# A nanobody against a Fido domain-containing protein

The nanobody covers a patch of helices, short strands and a loop in the C-terminal part of a Fido domain-containing protein from Bacillales. Both the structures and the outcomes described here are computed, not measured.

Target sequence: MKKLSKELAFVINQRMIADYSPGEMVGVKEMGLLESAIERPFQTMFGDPLYPNVFDKATALFESIAKNHVFFNGNKRTALGCVMYFLYINDQKCVLPADVAADLVVDFVTKKKSFADVVELLKKNSVYVGN

Starting nanobody: QWQLVESGGGLVQAGGSLRLSCTASGRISSDTIMGWYRQTAGNEREWVALIHFRDSTLYADSVKGRFTISRDNAKNTVYLQMNSLKPEDTAVYYCAAYNLENFFVLGEKNADSWGQGTPVTVSS

Backbone model:
């Protein structure tokens, strides 16, 4: 299963700023938080994955970027973009209406959606696209 | 490229119901995602409902429990059943279609096809 690269995460942030908040500062504010977010999905305890399936891994990544100030700007939109590309490089195409996608971050941060609720939303709205 | 044709709009009293239809002129593949938007004068189009893989459905909060999106794949037609209508549901309703290949987040700007719209007026 493939990790999201730091370089792809930066490009996603750059694109989100360009498309949704042009003029705001682009880039990684806290590189250590970005590195931790990228690695968290692959953490193990006693040899067992903490996040066993691709949707658990995607949700862990989402949580780390959305709840921390990893980037100077666009952390919520960048967290969503990183989730979508993480799923896609792991053969899952997730599609969401823009309004649902925008609310997902707020609902998660305000605990209106649990970790499990986000996992189920991503799973319900994804299709396998691998060979 | 599909041509989408909406029908079923009209004037209805508050509390009433309407059923909108959207028929595609060409064949819609199983990868085609269909949705409804609505627009009032001077505003951007507002997303209403979506139907995608395995007939999974999503709704805007303002219509949940009142509107139902459904699909008849044999007829290349998507429906919007609108119940318990309110004056604030007054708008022009547009059908939209998307291909899966290029999009993760679906919005007004990345729809592949739009219908011409069908007006709905809900009187008090």

Numbering runs sequentially along each chain, without an antibody scheme. All mutations are in the binder, and each trial is compared with the best design so far.

## CDR3 beside a target helix

G107T ranks far better than the start and is carried forward. The glycine design has no reliably predicted binding mode, whereas T107 just grazes target A98. So light a contact hardly explains the gain; replacing flexible glycine may help CDR3 hold its shape.

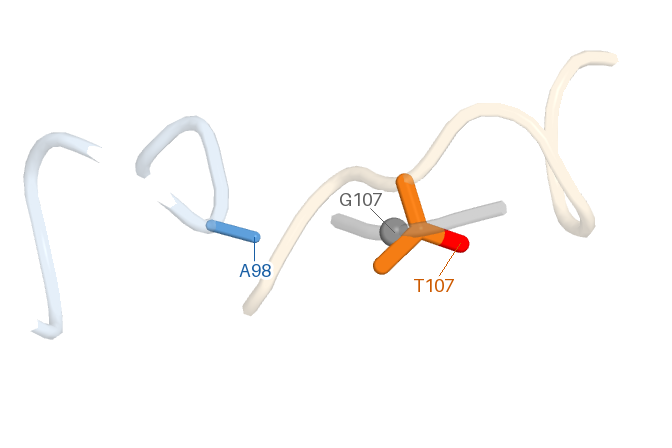
G107T near target A98, with the old side chain in gray, the new one in orange and target residues in blue. These views use one predicted model apiece and draw its polar contacts as dashes; a bond that most other predictions lack is treated as absent in the text.

## CDR2 and the target's C-terminal stretch

With R54N/S56R, computed binding goes down sharply. Binder R54 had been hydrogen bonding to the backbone of target K123 and S126, with S56 resting against target K124. The variant can no longer be placed reliably. Shortening one side chain or putting a positive charge beside a lysine could each be responsible.

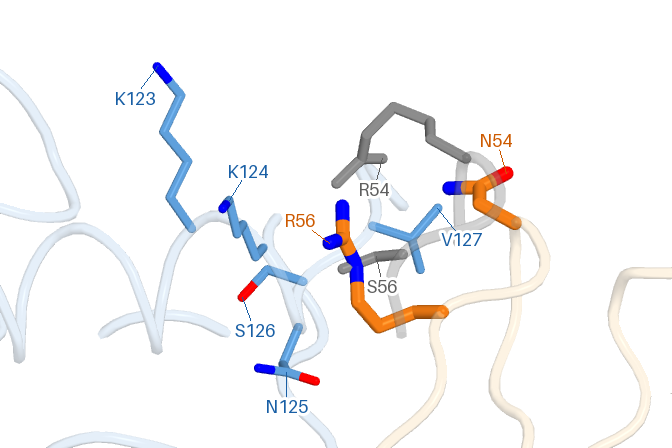
R54N/S56R with target residues K123 through V127.

S56W scores far below the best design so far. Serine fits against target K124, but with tryptophan the predicted complex becomes uncertain. Perhaps there is little room here, which would also fit the arginine variant.

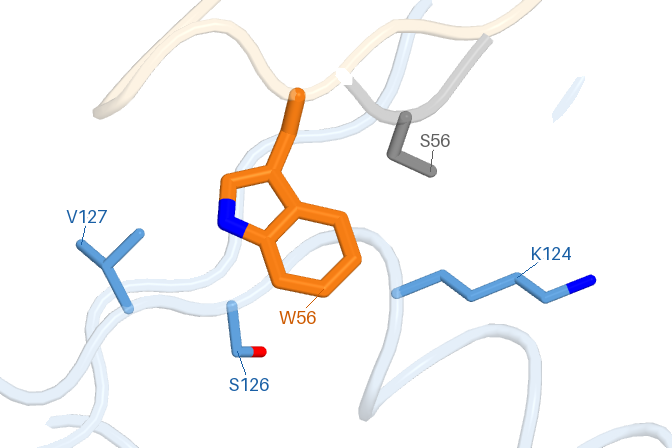
S56W with target K124, S126 and V127.

F53T/R54W ranks worse. The F53 ring lay across target V95, N125, S126 and V127, while threonine makes no lasting contact. W54 takes over the last three and bonds to the backbone of target K124 in place of K123 and S126, and binder I33 and H52 now meet target V95. The rearrangement apparently falls short, though neither mutation can be blamed alone.

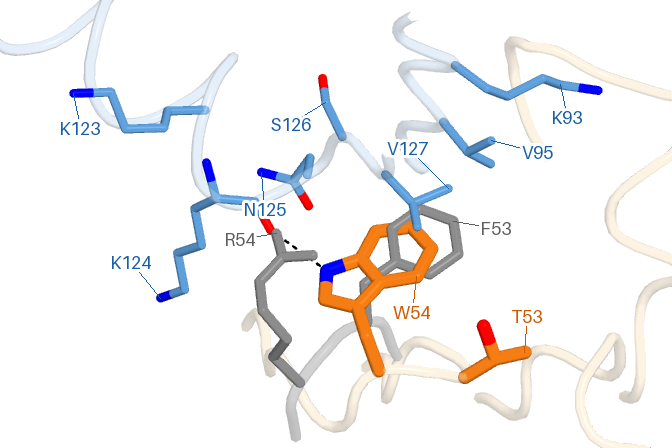
F53T/R54W with target K93, V95 and K123 through V127.

H52Y is strongly disfavored by the calculation. Histidine both touches and hydrogen bonds to target N125; with tyrosine, no dependable binding mode emerges. The larger ring may put its polar group in an unsuitable place.

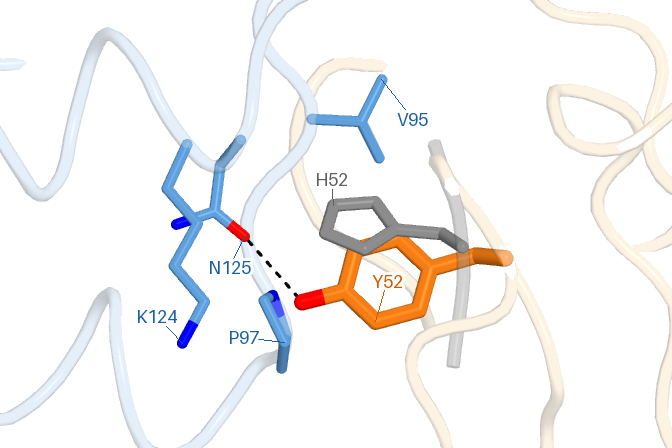
H52Y with target V95, P97, K124 and N125.

H52F makes a much poorer predicted binder, again without a clear placement. Phenylalanine cannot replace the hydrogen bond to target N125. Together, the two substitutions suggest that this spot suits histidine's compact, polar ring.

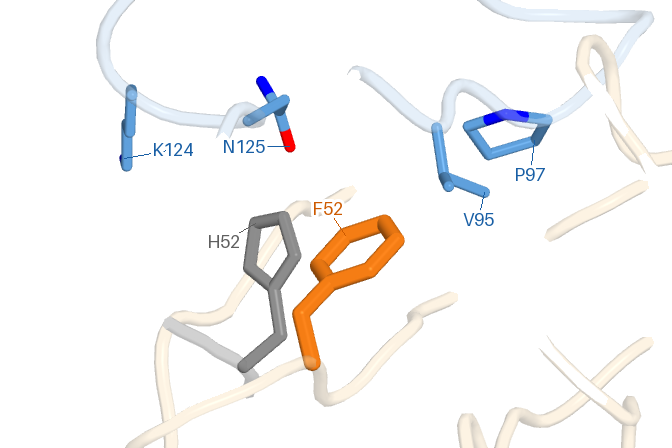
H52F with target V95, P97, K124 and N125.

## Along CDR3 and back to CDR2

E108P ranks better and joins G107T in the best design so far. Neither glutamate nor proline keeps any steady contact with the target, so contacts do not explain this. Proline may restrict CDR3 to a useful conformation.

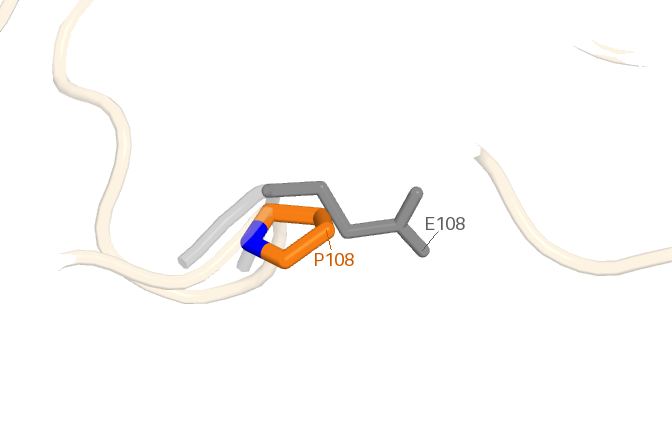
E108P, with no target residue close enough to be drawn.

Computed binding goes down with F103T. Phenylalanine only brushes target K93 and V95, and the threonine variant forms a hydrogen bond from its backbone to K93. These contacts give no clear reason for the loss, though the ring might support the loop's own structure.

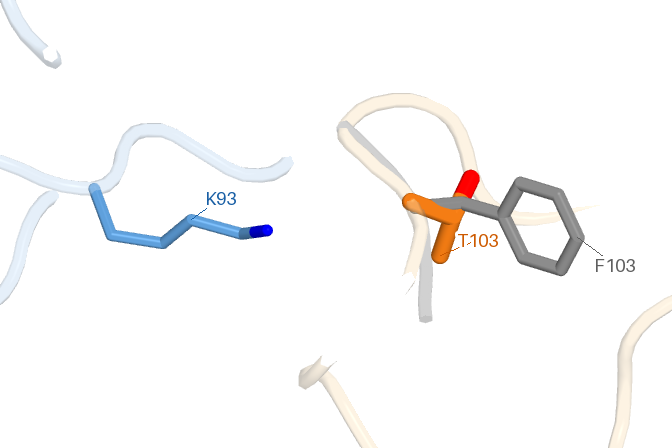
F103T beside target K93.

R54F, in CDR2, ranks far worse. Arginine now bonds to the backbone of target K124 and S126, and replacing it leaves the docking unresolved. A phenyl ring has no donor for backbone carbonyls, which may be why the earlier tryptophan variant, with its ring NH, could still be placed.

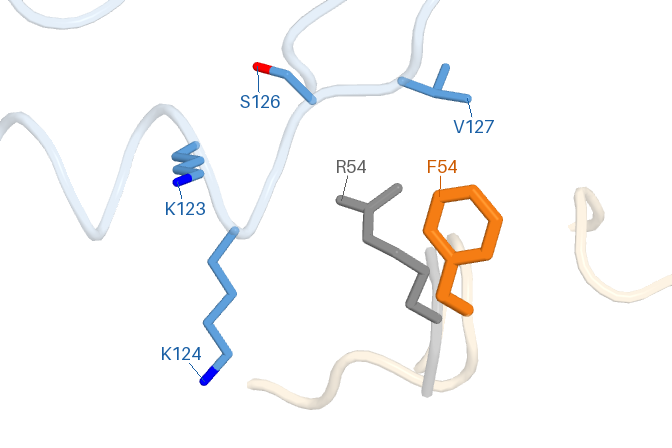
R54F with target K123, K124, S126 and V127.

## The hydrophobic patch around the target loop

F104L scores far below the best design so far. Binder F104 nestles among target M84, Y85, Y88 and K93, while its backbone pairs with that of target L96. Leucine retains only the M84 contact. The broad aromatic ring probably fills this site and holds the main chain in position.

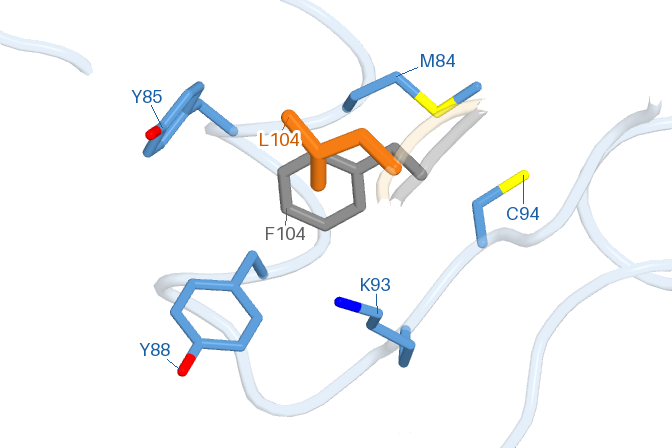
F104L with target M84, Y85, Y88, K93 and C94.

The calculation strongly disfavors L58W. Leucine sits against target P97, and tryptophan also reaches target V100 and K124. Binder H52 and F103 gain contacts with target V95, as does L106 with target P97. However, framework W47 loses target V100, and binder S56 and T57 let go of target K124. The added bulk seems to shift the interface at a net cost.

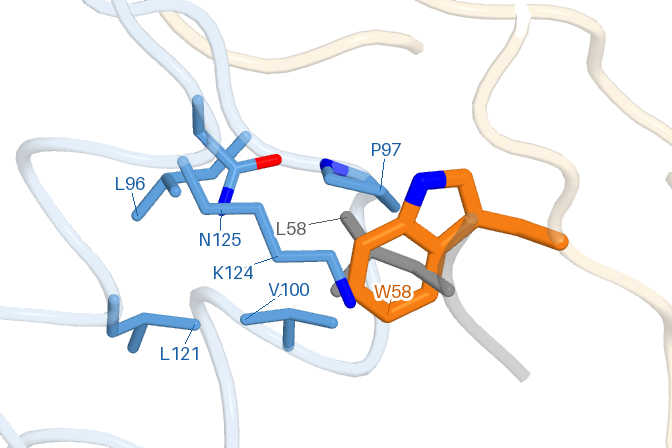
L58W with target L96, P97, V100, L121, K124 and N125.

L100I/V105I gives a better predicted binder, and both mutations are kept. Binder I100 preserves the hydrogen bond from its backbone to target K93 and adds packing against target K93 and V95. I105 touches target A98, as valine did. The extra nonpolar contact is a plausible cause, but neither mutation is tested separately.

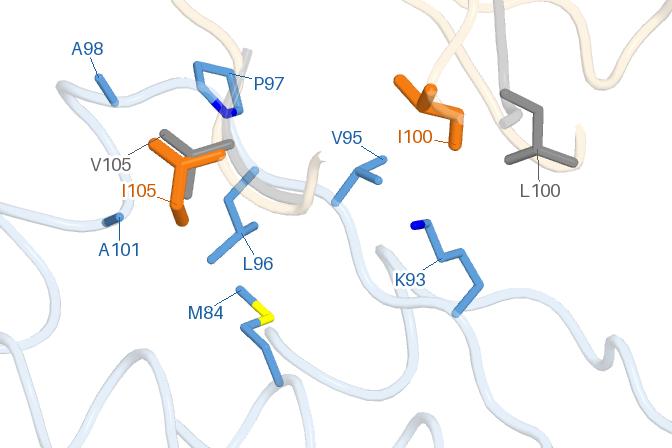
L100I/V105I with target M84, K93, V95 through A98, and A101.

L50Y ranks much worse. Both side chains lie against target P97. Binder H52 gains contacts with target V95, and L106 with target P97, but R54 loses its bond to the backbone of target K124 and I100 its packing against target K93. As with L58W, a larger ring beside this proline appears to disturb contacts elsewhere.

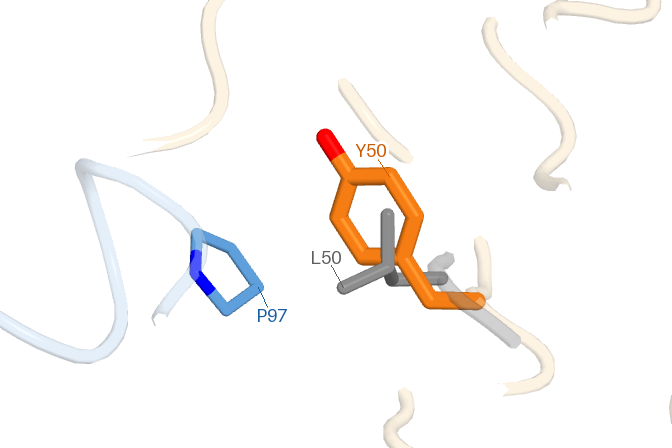
L50Y beside target P97.

With L106V, computed binding falls steeply. The backbone hydrogen bonds to target L96 and A98 survive, as does packing against L96, but the contact with target V95 disappears. Valine is probably too short to cover both hydrophobic residues.

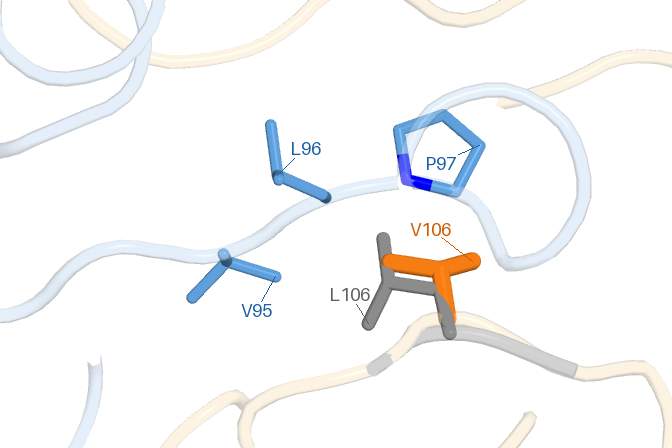
L106V with target V95, L96 and P97.

## The target backbone facing CDR2

R54D scores far below the best design so far. Arginine's bonds to the backbone of target K124 and S126 give way to a complex that cannot be modelled with confidence. Aspartate is short, negative and lacks a side-chain donor, so it is likely a poor partner for carbonyl oxygens.

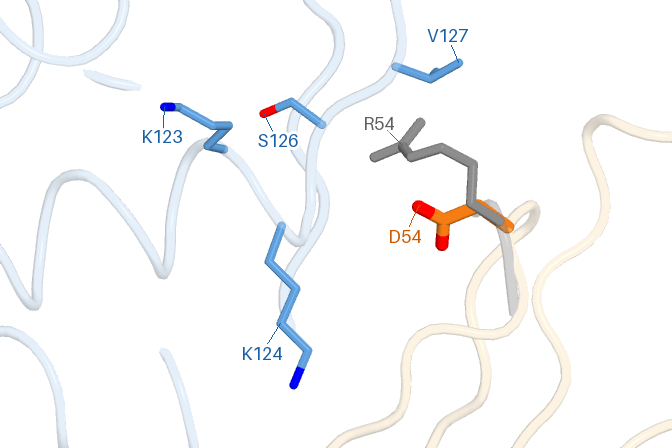
R54D laid onto the earlier design's pose, with target K123, K124, S126 and V127.

## The whole interface

The best design overall carries L100I/V105I/G107T/E108P. It ranks far better than the start, and its interface is predicted with confidence.

Final nanobody: QWQLVESGGGLVQAGGSLRLSCTASGRISSDTIMGWYRQTAGNEREWVALIHFRDSTLYADSVKGRFTISRDNAKNTVYLQMNSLKPEDTAVYYCAAYNIENFFILTPKNADSWGQGTPVTVSS

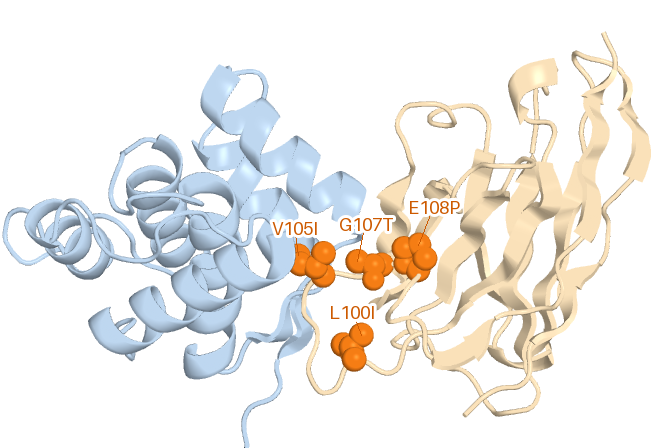
The final complex, with the target in pale blue, the binder in pale orange and side chains that differ from the start as orange spheres.

The predictions favor a CDR3 that pairs its backbone with target L96 and A98 and covers the surrounding nonpolar surface. That means an aromatic F104 against target M84, Y85 and Y88, and L106 reaching target V95 and L96. Isoleucines at binder positions 100 and 105 are favored as a pair. F103, T107 and P108 are preferred too, possibly for loop shape.

In CDR2, the calculation favors H52 bonding to target N125, an aromatic F53 spanning target V95 and N125 through V127, and the long hydrogen bond donor R54 facing the target backbone. It also prefers a small S56 beside target K124, and leucines at binder positions 50 and 58 against target P97, alongside framework W47.

The changes to avoid, by these predictions, are bulkier rings at binder positions 50, 52, 56 and 58, smaller side chains at 103, 104 and 106, and replacement of the arginine at 54.